The target is the transposase IS204/IS1001/IS1096/IS1165 zinc-finger domain-containing protein from Bacillota.

Target sequence: MDEFIKLLNKDHELVHYQIKDKAIIFHIQSSRKELTCPFCGSKSMRIHSTYEREIQDLPIQEKKVILLITTRKMFCDNPECQHTTFVEVHPFATPKAQKTDRLVKNILHTSAQLSSLNASKLLKSGHITVCKSSICSLLKKNASDCG

Starting minibinder sequence: NRAKRFLRKIGHLIFRVYMAKEDNADDPKKASRLKKVKRKLLKLYAEFVQHMLQGKKNDKKYVKLFEKYFKEFKKIQ

Predicted complex (target, then binder):
Amino acid sequence: MDEFIKLLNKDHELVHYQIKDKAIIFHIQSSRKELTCPFCGSKSMRIHSTYEREIQDLPIQEKKVILLITTRKMFCDNPECQHTTFVEVHPFATPKAQKTDRLVKNILHTSAQLSSLNASKLLKSGHITVCKSSICSLLKKNASDCG
Amino acid sequence: NRAKRFLRKIGHLIFRVYMAKEDNADDPKKASRLKKVKRKLLKLYAEFVQHMLQGKKNDKKYVKLFEKYFKEFKKIQ
Repeated sequence: MDEFIKLLNKDHELVHYQIKDKAIIFHIQSSRKELTCPFCGSKSMRIHSTYEREIQDLPIQEKKVILLITTRKMFCDNPECQHTTFVEVHPFATPKAQKTDRLVKNILHTSAQLSSLNASKLLKSGHITVCKSSICSLLKKNASDCG
Repeated sequence: NRAKRFLRKIGHLIFRVYMAKEDNADDPKKASRLKKVKRKLLKLYAEFVQHMLQGKKNDKKYVKLFEKYFKEFKKIQ
């Protein structure tokens, strides 16, 4: 299972997991102790707060996959930075996203060939939870990529 | 050891709440109550992880919060 998380990102590690009939939940965290402020480039080791971020990923063995990712909000110690804090960025998902980049890519690929209703039904049978309205939102966000 | 076992215990309860929320998607009132308990447990999990990263010993407050949220979950079922 550790090797699976390393395929997602080399700087993430598995804490533990649960597997049941319909779903797998992976609890993961970054192995990096020092993070870089995205606003000024300075480094920080000072944790302001920690929260769990819930992200759906591609299914495994016909089971829905949820990543529960320990995410840190860090103090930025650079007095010249306009920001006093920054949030840890995970390279496999955009900020605030509820799905990994690779899952979004899969949904968009499926949806480009089907109606949003039929895409939702097909994805659900493939153990990917996404409703018609979420597909429409994803298509709108990515419309400039499609033209 | 004991801290890692407790963290897994919180994680297991989160999993149970997640599955219960999915099983009750048709009942908006019950699903909303389960969502709130899930949010509280996710917060507890994160706070305990931060506690462990600081090298601190187990604190009875986390066990008390776990028992409180477990009771809240059981009342919904």

None of these binders has been made or tested, so every structure and binding effect is a prediction.

## Variant 1: Ala46Phe

Ala46Phe, in the binder's second helix, is predicted to diminish binding sharply relative to the start. Ala46 rests against the target's Thr50 and Tyr51, and with phenylalanine there is no reliable model of the complex. The helix probably runs too close to this strand to fit a ring in place of a methyl group.

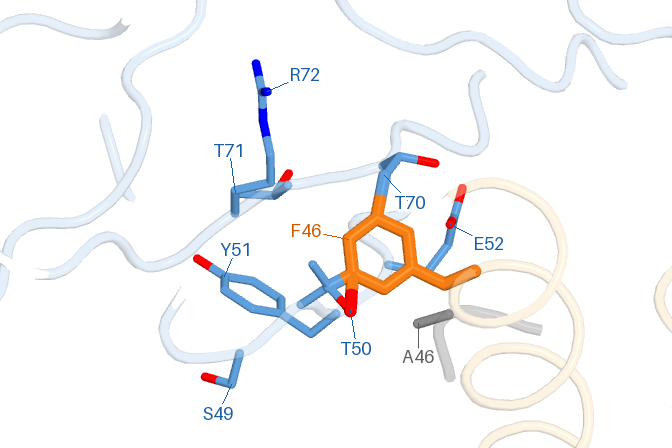
Ala46Phe near target Thr50, Tyr51 and Glu52, with the old side chain gray, the new one orange and target residues blue. The close-ups each come from a single predicted structure, whose polar contacts are dashed; a bond that most other predictions lack is treated as absent in the text.

## Variant 2: Leu42Phe and Gln50Met

With Leu42Phe and Gln50Met together in helix 2, predicted binding is much weaker. In the starting design, Leu42 lies against target Glu52 and Leu68, and Gln50 against target Thr50. The variant cannot be placed with confidence, and this pairing alone does not show which change is responsible.

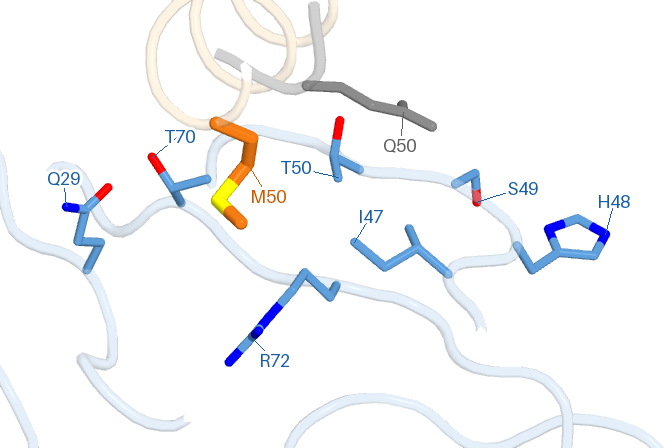
Gln50Met near target Ile47, Ser49 and Thr50.

## Variant 3: Tyr45Leu and Ala46Leu

Tyr45Leu and Ala46Leu, neighbors in helix 2, are expected to hurt binding badly. Tyr45 hydrogen-bonds to target His16 and His27 and presses against both, as well as Glu52. Leucine cannot make those bonds, and at position 46 it may crowd target Thr50 and Tyr51. Either could explain why no dependable bound arrangement emerges.

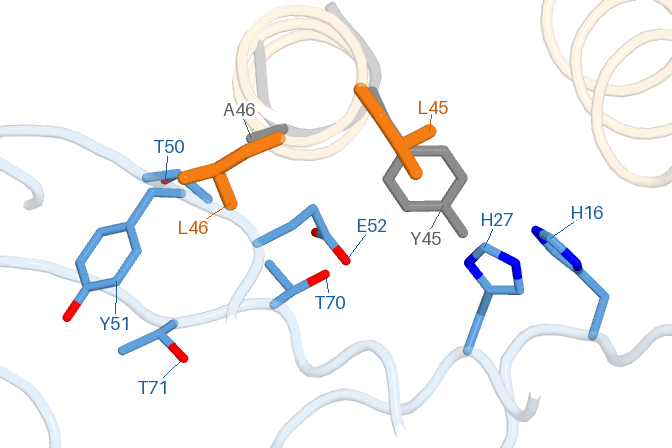
Tyr45Leu and Ala46Leu overlaid on the earlier pose, with target His16, His27, Thr50 and Tyr51.

## Variant 4: Phe15Trp

In helix 1, Phe15Trp makes predicted binding far weaker. Phe15 lies across target Gln18, Lys20 and Ile25, whose side-chain carbons offer a surface suited to a nonpolar ring. Tryptophan may be too bulky or the wrong shape, though its placement is too uncertain to tell.

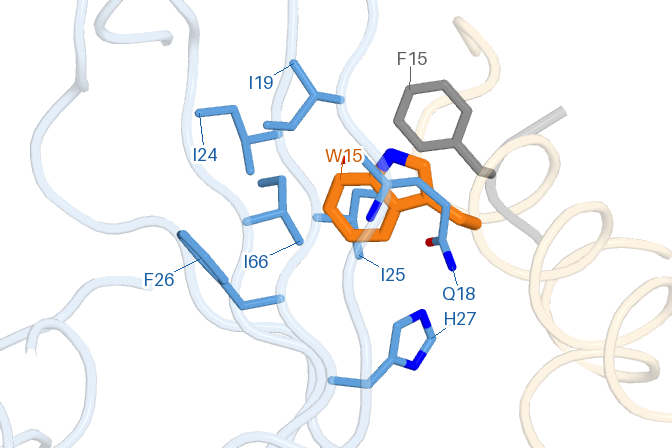
Phe15Trp overlaid on the earlier pose, with target Gln18, Ile19, Ile24 and Ile25.

## Variant 5: His12Glu

His12Glu, in helix 1, is predicted to boost binding. His12 only grazes target Gln18, whereas glutamate settles against it, perhaps because its flexible side chain reaches this polar neighbor more easily. Elsewhere, binder Phe15 picks up target Ile24 while binder Tyr18 loses target Ile25, so a small shift in seating may contribute. This variant replaces the start as the running best.

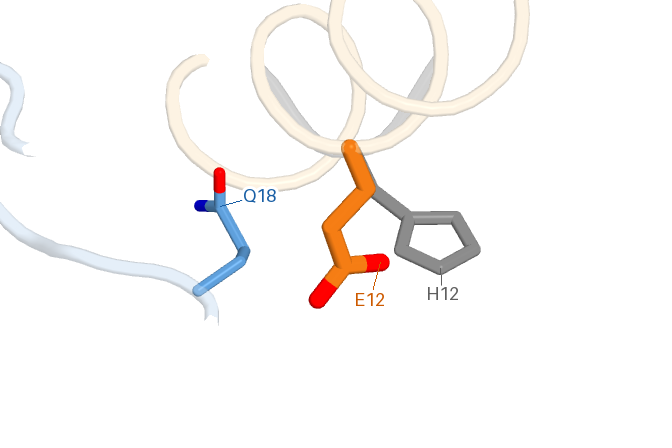
His12Glu beside target Gln18.

## Variant 6: Tyr45Gln

Predicted binding is much weaker with Tyr45Gln, and the binder finds no convincing position on the target. Glutamine can form hydrogen bonds, but it is shorter than tyrosine and has no ring. The site formed by target His16, His27 and Glu52 therefore seems to need reach and a flat packing surface as well as polarity.

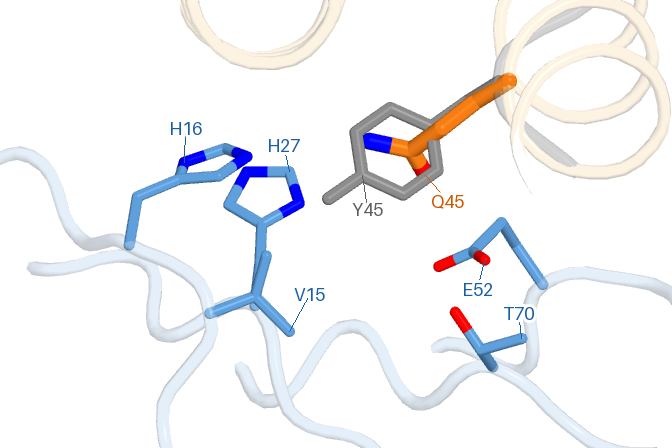
Tyr45Gln overlaid on the earlier pose, with target His16, His27 and Glu52.

## Variant 7: Gln50Leu

Gln50Leu, in helix 2, is expected to help binding. Glutamine touches target Ser49 and Thr50, while leucine keeps Thr50 and trades Ser49 for Ile47, a loop residue. Pairing two hydrophobic side chains is a plausible source of the gain.

Binder Tyr18 also regains target Ile25 and binder Ala46 regains target Thr50, although binder Phe15 slips off target Ile19 and Ile24. The running best now carries His12Glu and Gln50Leu.

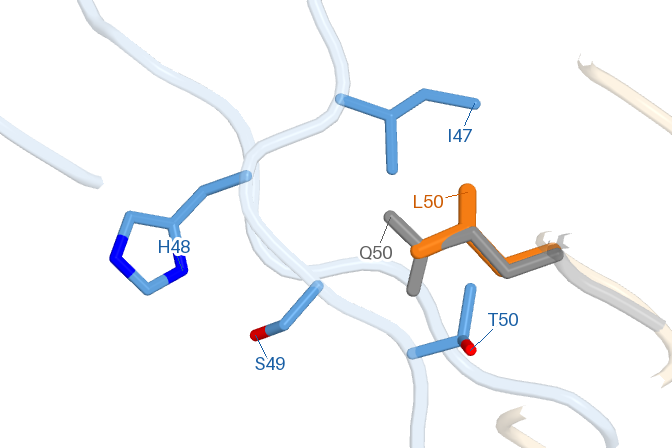
Gln50Leu with target Ile47, His48, Ser49 and Thr50.

## Variant 8: Phe15Leu

Phe15Leu is predicted to diminish binding greatly. Leucine still meets target Gln18, Lys20 and Ile25 but no longer reaches Ala23, and a contact gained between binder Glu12 and target Gln18 does not compensate. Being hydrophobic is apparently not enough here. The broad face of phenylalanine probably covers this patch better than a short, branched chain.

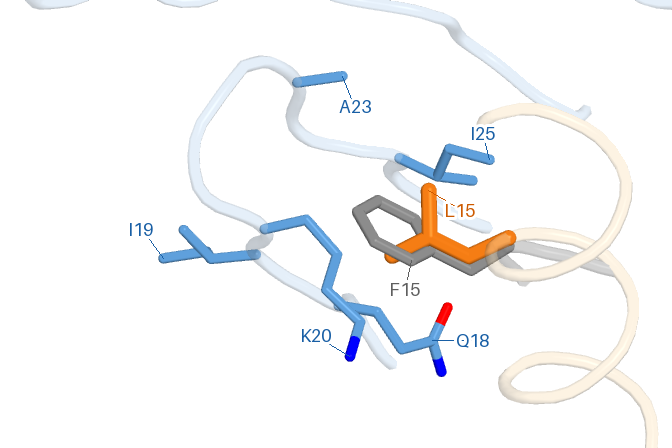
Phe15Leu with target Gln18, Lys20, Ala23 and Ile25.

## Variant 9: Val49Ile

Val49Ile adds a single carbon in helix 2, and predicted binding is far weaker. Both side chains sit against target Thr70, so the contacts do not explain the loss. Space may simply be tight.

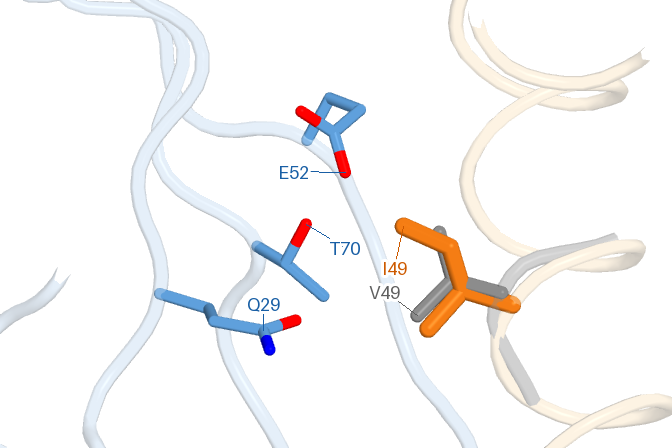
Val49Ile with target Gln29, Glu52 and Thr70.

## Variant 10: Tyr18Arg and Tyr45Ser

Tyr18Arg in helix 1 and Tyr45Ser in helix 2 are together expected to hurt binding severely. Tyr18 normally leans on target Ile25 and Ile66 and hydrogen-bonds to Lys64, while Tyr45 engages target His16 and His27.

Without these tyrosines the binder docks differently. Arg18 forms a salt bridge with target Glu52 and touches Leu68, and Ser45 hydrogen-bonds to target Gln29, including through the backbone. These new contacts seem a poor substitute for the aromatic ones, though the effects of the two changes cannot be separated.

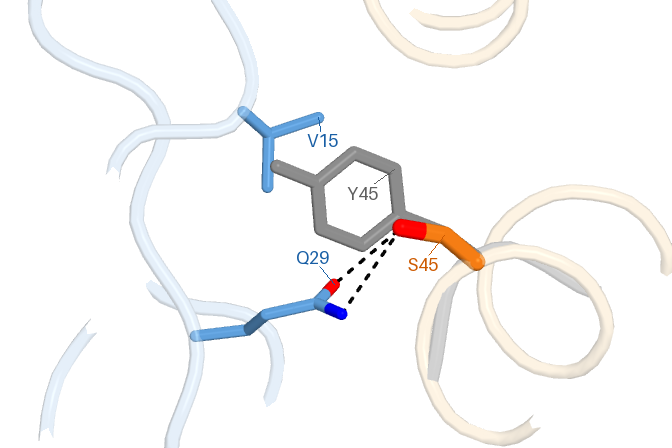
Tyr45Ser with target Val15 and Gln29, the earlier binder overlaid on the variant's pose.

## Variant 11: Tyr18Asn

Tyr18Asn leaves predicted binding much weaker, with no trustworthy docked structure. Tyrosine suits this mixed site because its ring covers target Ile25 and Ile66 while it hydrogen-bonds to Lys64. Asparagine is probably too short and too polar to do both jobs.

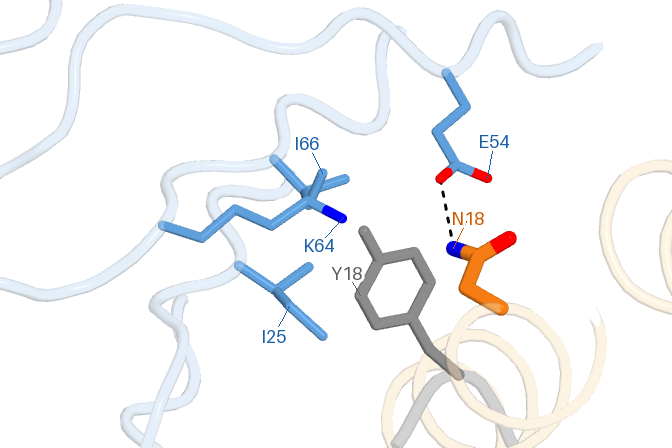
Tyr18Asn with target Ile25, Glu54, Lys64 and Ile66.

## Variant 12: Leu42Phe

Leu42Phe on its own is predicted to diminish binding steeply. Leucine fits against target Glu52 and Leu68, whereas phenylalanine leaves the binder's position unresolved, possibly because a rigid ring cannot use the same space. This change could thus account for the result of variant 2, and the effect of Gln50Met remains unknown.

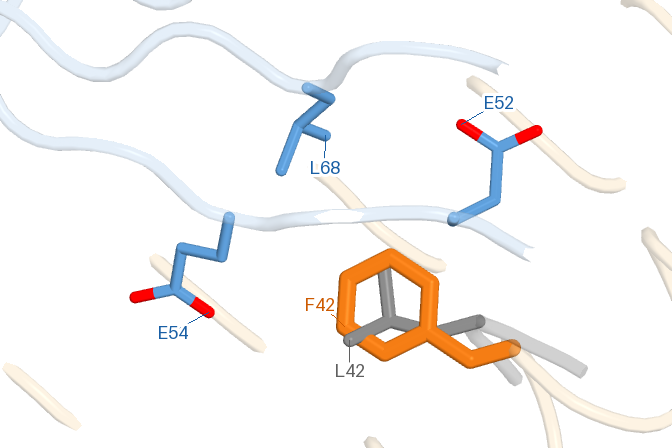
Leu42Phe with target Glu52, Glu54 and Leu68.

## Variant 13: Gly11Thr

With Gly11Thr in helix 1, predicted binding is far weaker. Gly11 only brushes target His16, Gln18 and His27, yet threonine yields no credible complex. Having no side chain may be what lets the helix approach these strands, so light contact need not mean spare room.

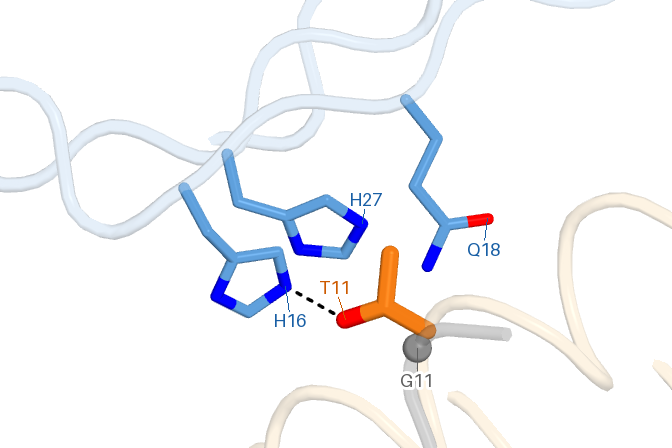
Gly11Thr with target His16, Gln18 and His27.

## Variant 14: Arg16Asp and Lys38Tyr

Arg16Asp in helix 1 and Lys38Tyr in helix 2 are together predicted to boost binding. Arg16 has no lasting contact with the target, but aspartate forms a salt bridge with target Lys20, turning a possible repulsion into an attraction. Tyr38 exchanges the lysine's salt bridge with target Glu54 for a hydrogen bond and packing against the same residue.

Binder Glu12, Phe15 and Ala46 also gain contact with target Gln18, Ile24 and Glu52, respectively, which suggests closer seating of both helices. Neither change can be credited alone, and both join the running best.

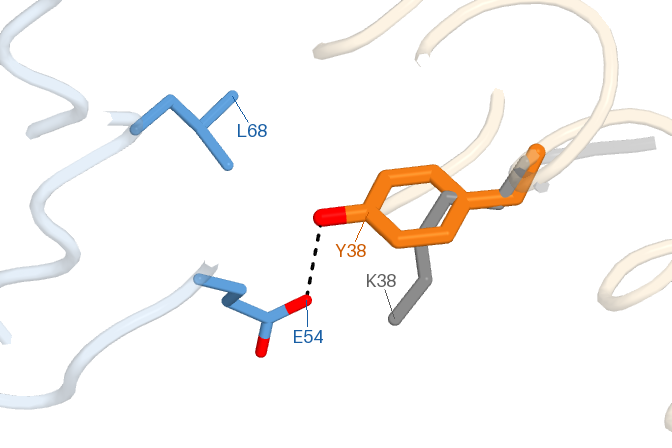
Lys38Tyr with target Glu54 and Leu68.

## Variant 15: Ile14Lys and Tyr38Glu

Combining Ile14Lys in helix 1 with Tyr38Glu is expected to hurt binding heavily. No well-defined complex results, and either change could be at fault. Ile14 lightly touches target His27 and Leu68, where lysine might partly bury a charge. Glutamate at position 38 replaces the partner of target Glu54 with a like charge that could repel it.

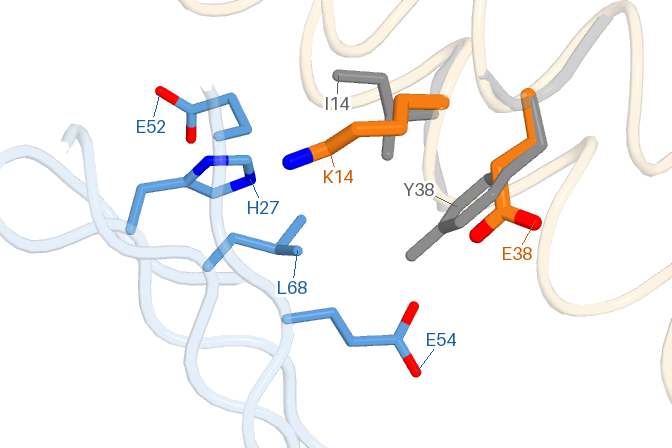
Tyr38Glu and Ile14Lys overlaid on the earlier pose, with target His27, Glu52, Glu54 and Leu68.

## Variant 16: Phe15Trp

On the current running best, Phe15Trp again gives much weaker predicted binding. This time the contacts can be read: tryptophan keeps target Gln18, Lys20, Ala23 and Ile25 but loses Ile19 and Ile24. Binder Glu12 also parts from target Gln18, and binder Asp16 loses its salt bridge to target Lys20. The larger ring may be lifting its neighbors off the surface.

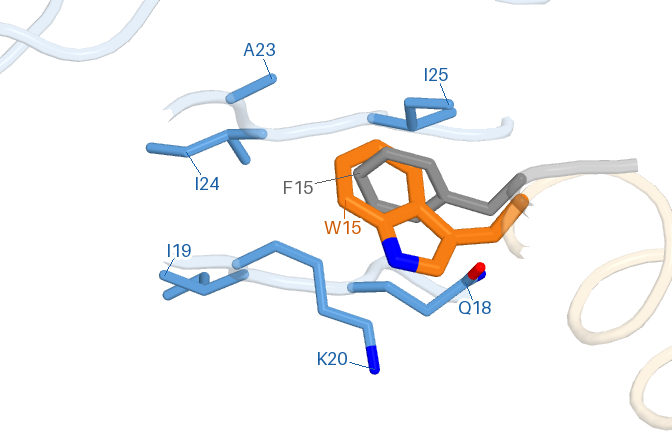
Phe15Trp with target Gln18, Ile19, Lys20, Ala23, Ile24 and Ile25.

## Variant 17: Met19Gln

Met19Gln, in helix 1, is predicted to diminish binding sharply. Methionine only skims target Lys20 and Ala23, and glutamine makes no consistent contact. So small a difference does not explain the size of the loss, though methionine may help shield the nonpolar patch around binder Phe15.

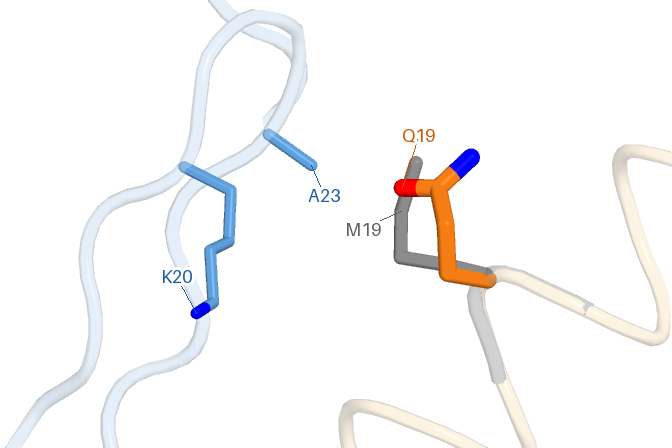
Met19Gln with target Lys20 and Ala23.

## What the predictions favor

The best design overall is variant 14, which carries His12Glu, Arg16Asp, Lys38Tyr and Gln50Leu. Its predicted binding is far stronger than that of the start, and its interface is modelled with confidence.

Final sequence: NRAKRFLRKIGELIFDVYMAKEDNADDPKKASRLKKVYRKLLKLYAEFVLHMLQGKKNDKKYVKLFEKYFKEFKKIQ

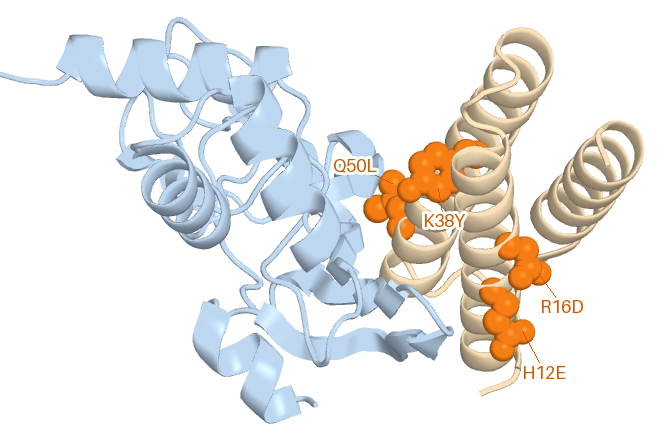
The final complex, with the target pale blue, the binder pale orange and side chains that differ from the start as orange spheres.

The predictions favor two helices laid against the target's strands and anchored by aromatic residues. Binder position 15 prefers phenylalanine to either leucine or tryptophan over the target's Gln18 to Ile25 stretch. Tyrosines combine packing with hydrogen bonding at position 18, facing target Ile25, Ile66 and Lys64, and at position 45, facing target His16, His27 and Glu52.

Around these anchors, size appears to matter. The favored binder residues are Gly11 and Ala46 where space seems tight, Leu42 against target Leu68, Val49 against target Thr70, Leu50 against target Ile47, and Met19 despite its light contact. The favored polar pairings put binder Glu12 with target Gln18 and, as a joint change, binder Asp16 with target Lys20 and binder Tyr38 with target Glu54. Binder Glu22 keeps a salt bridge to target Lys64, although no variant probes it.

The predictions argue against adding bulk at binder positions 11, 42, 46 and 49, replacing the aromatic anchors, putting glutamine at 19, or combining lysine at 14 with glutamate at 38.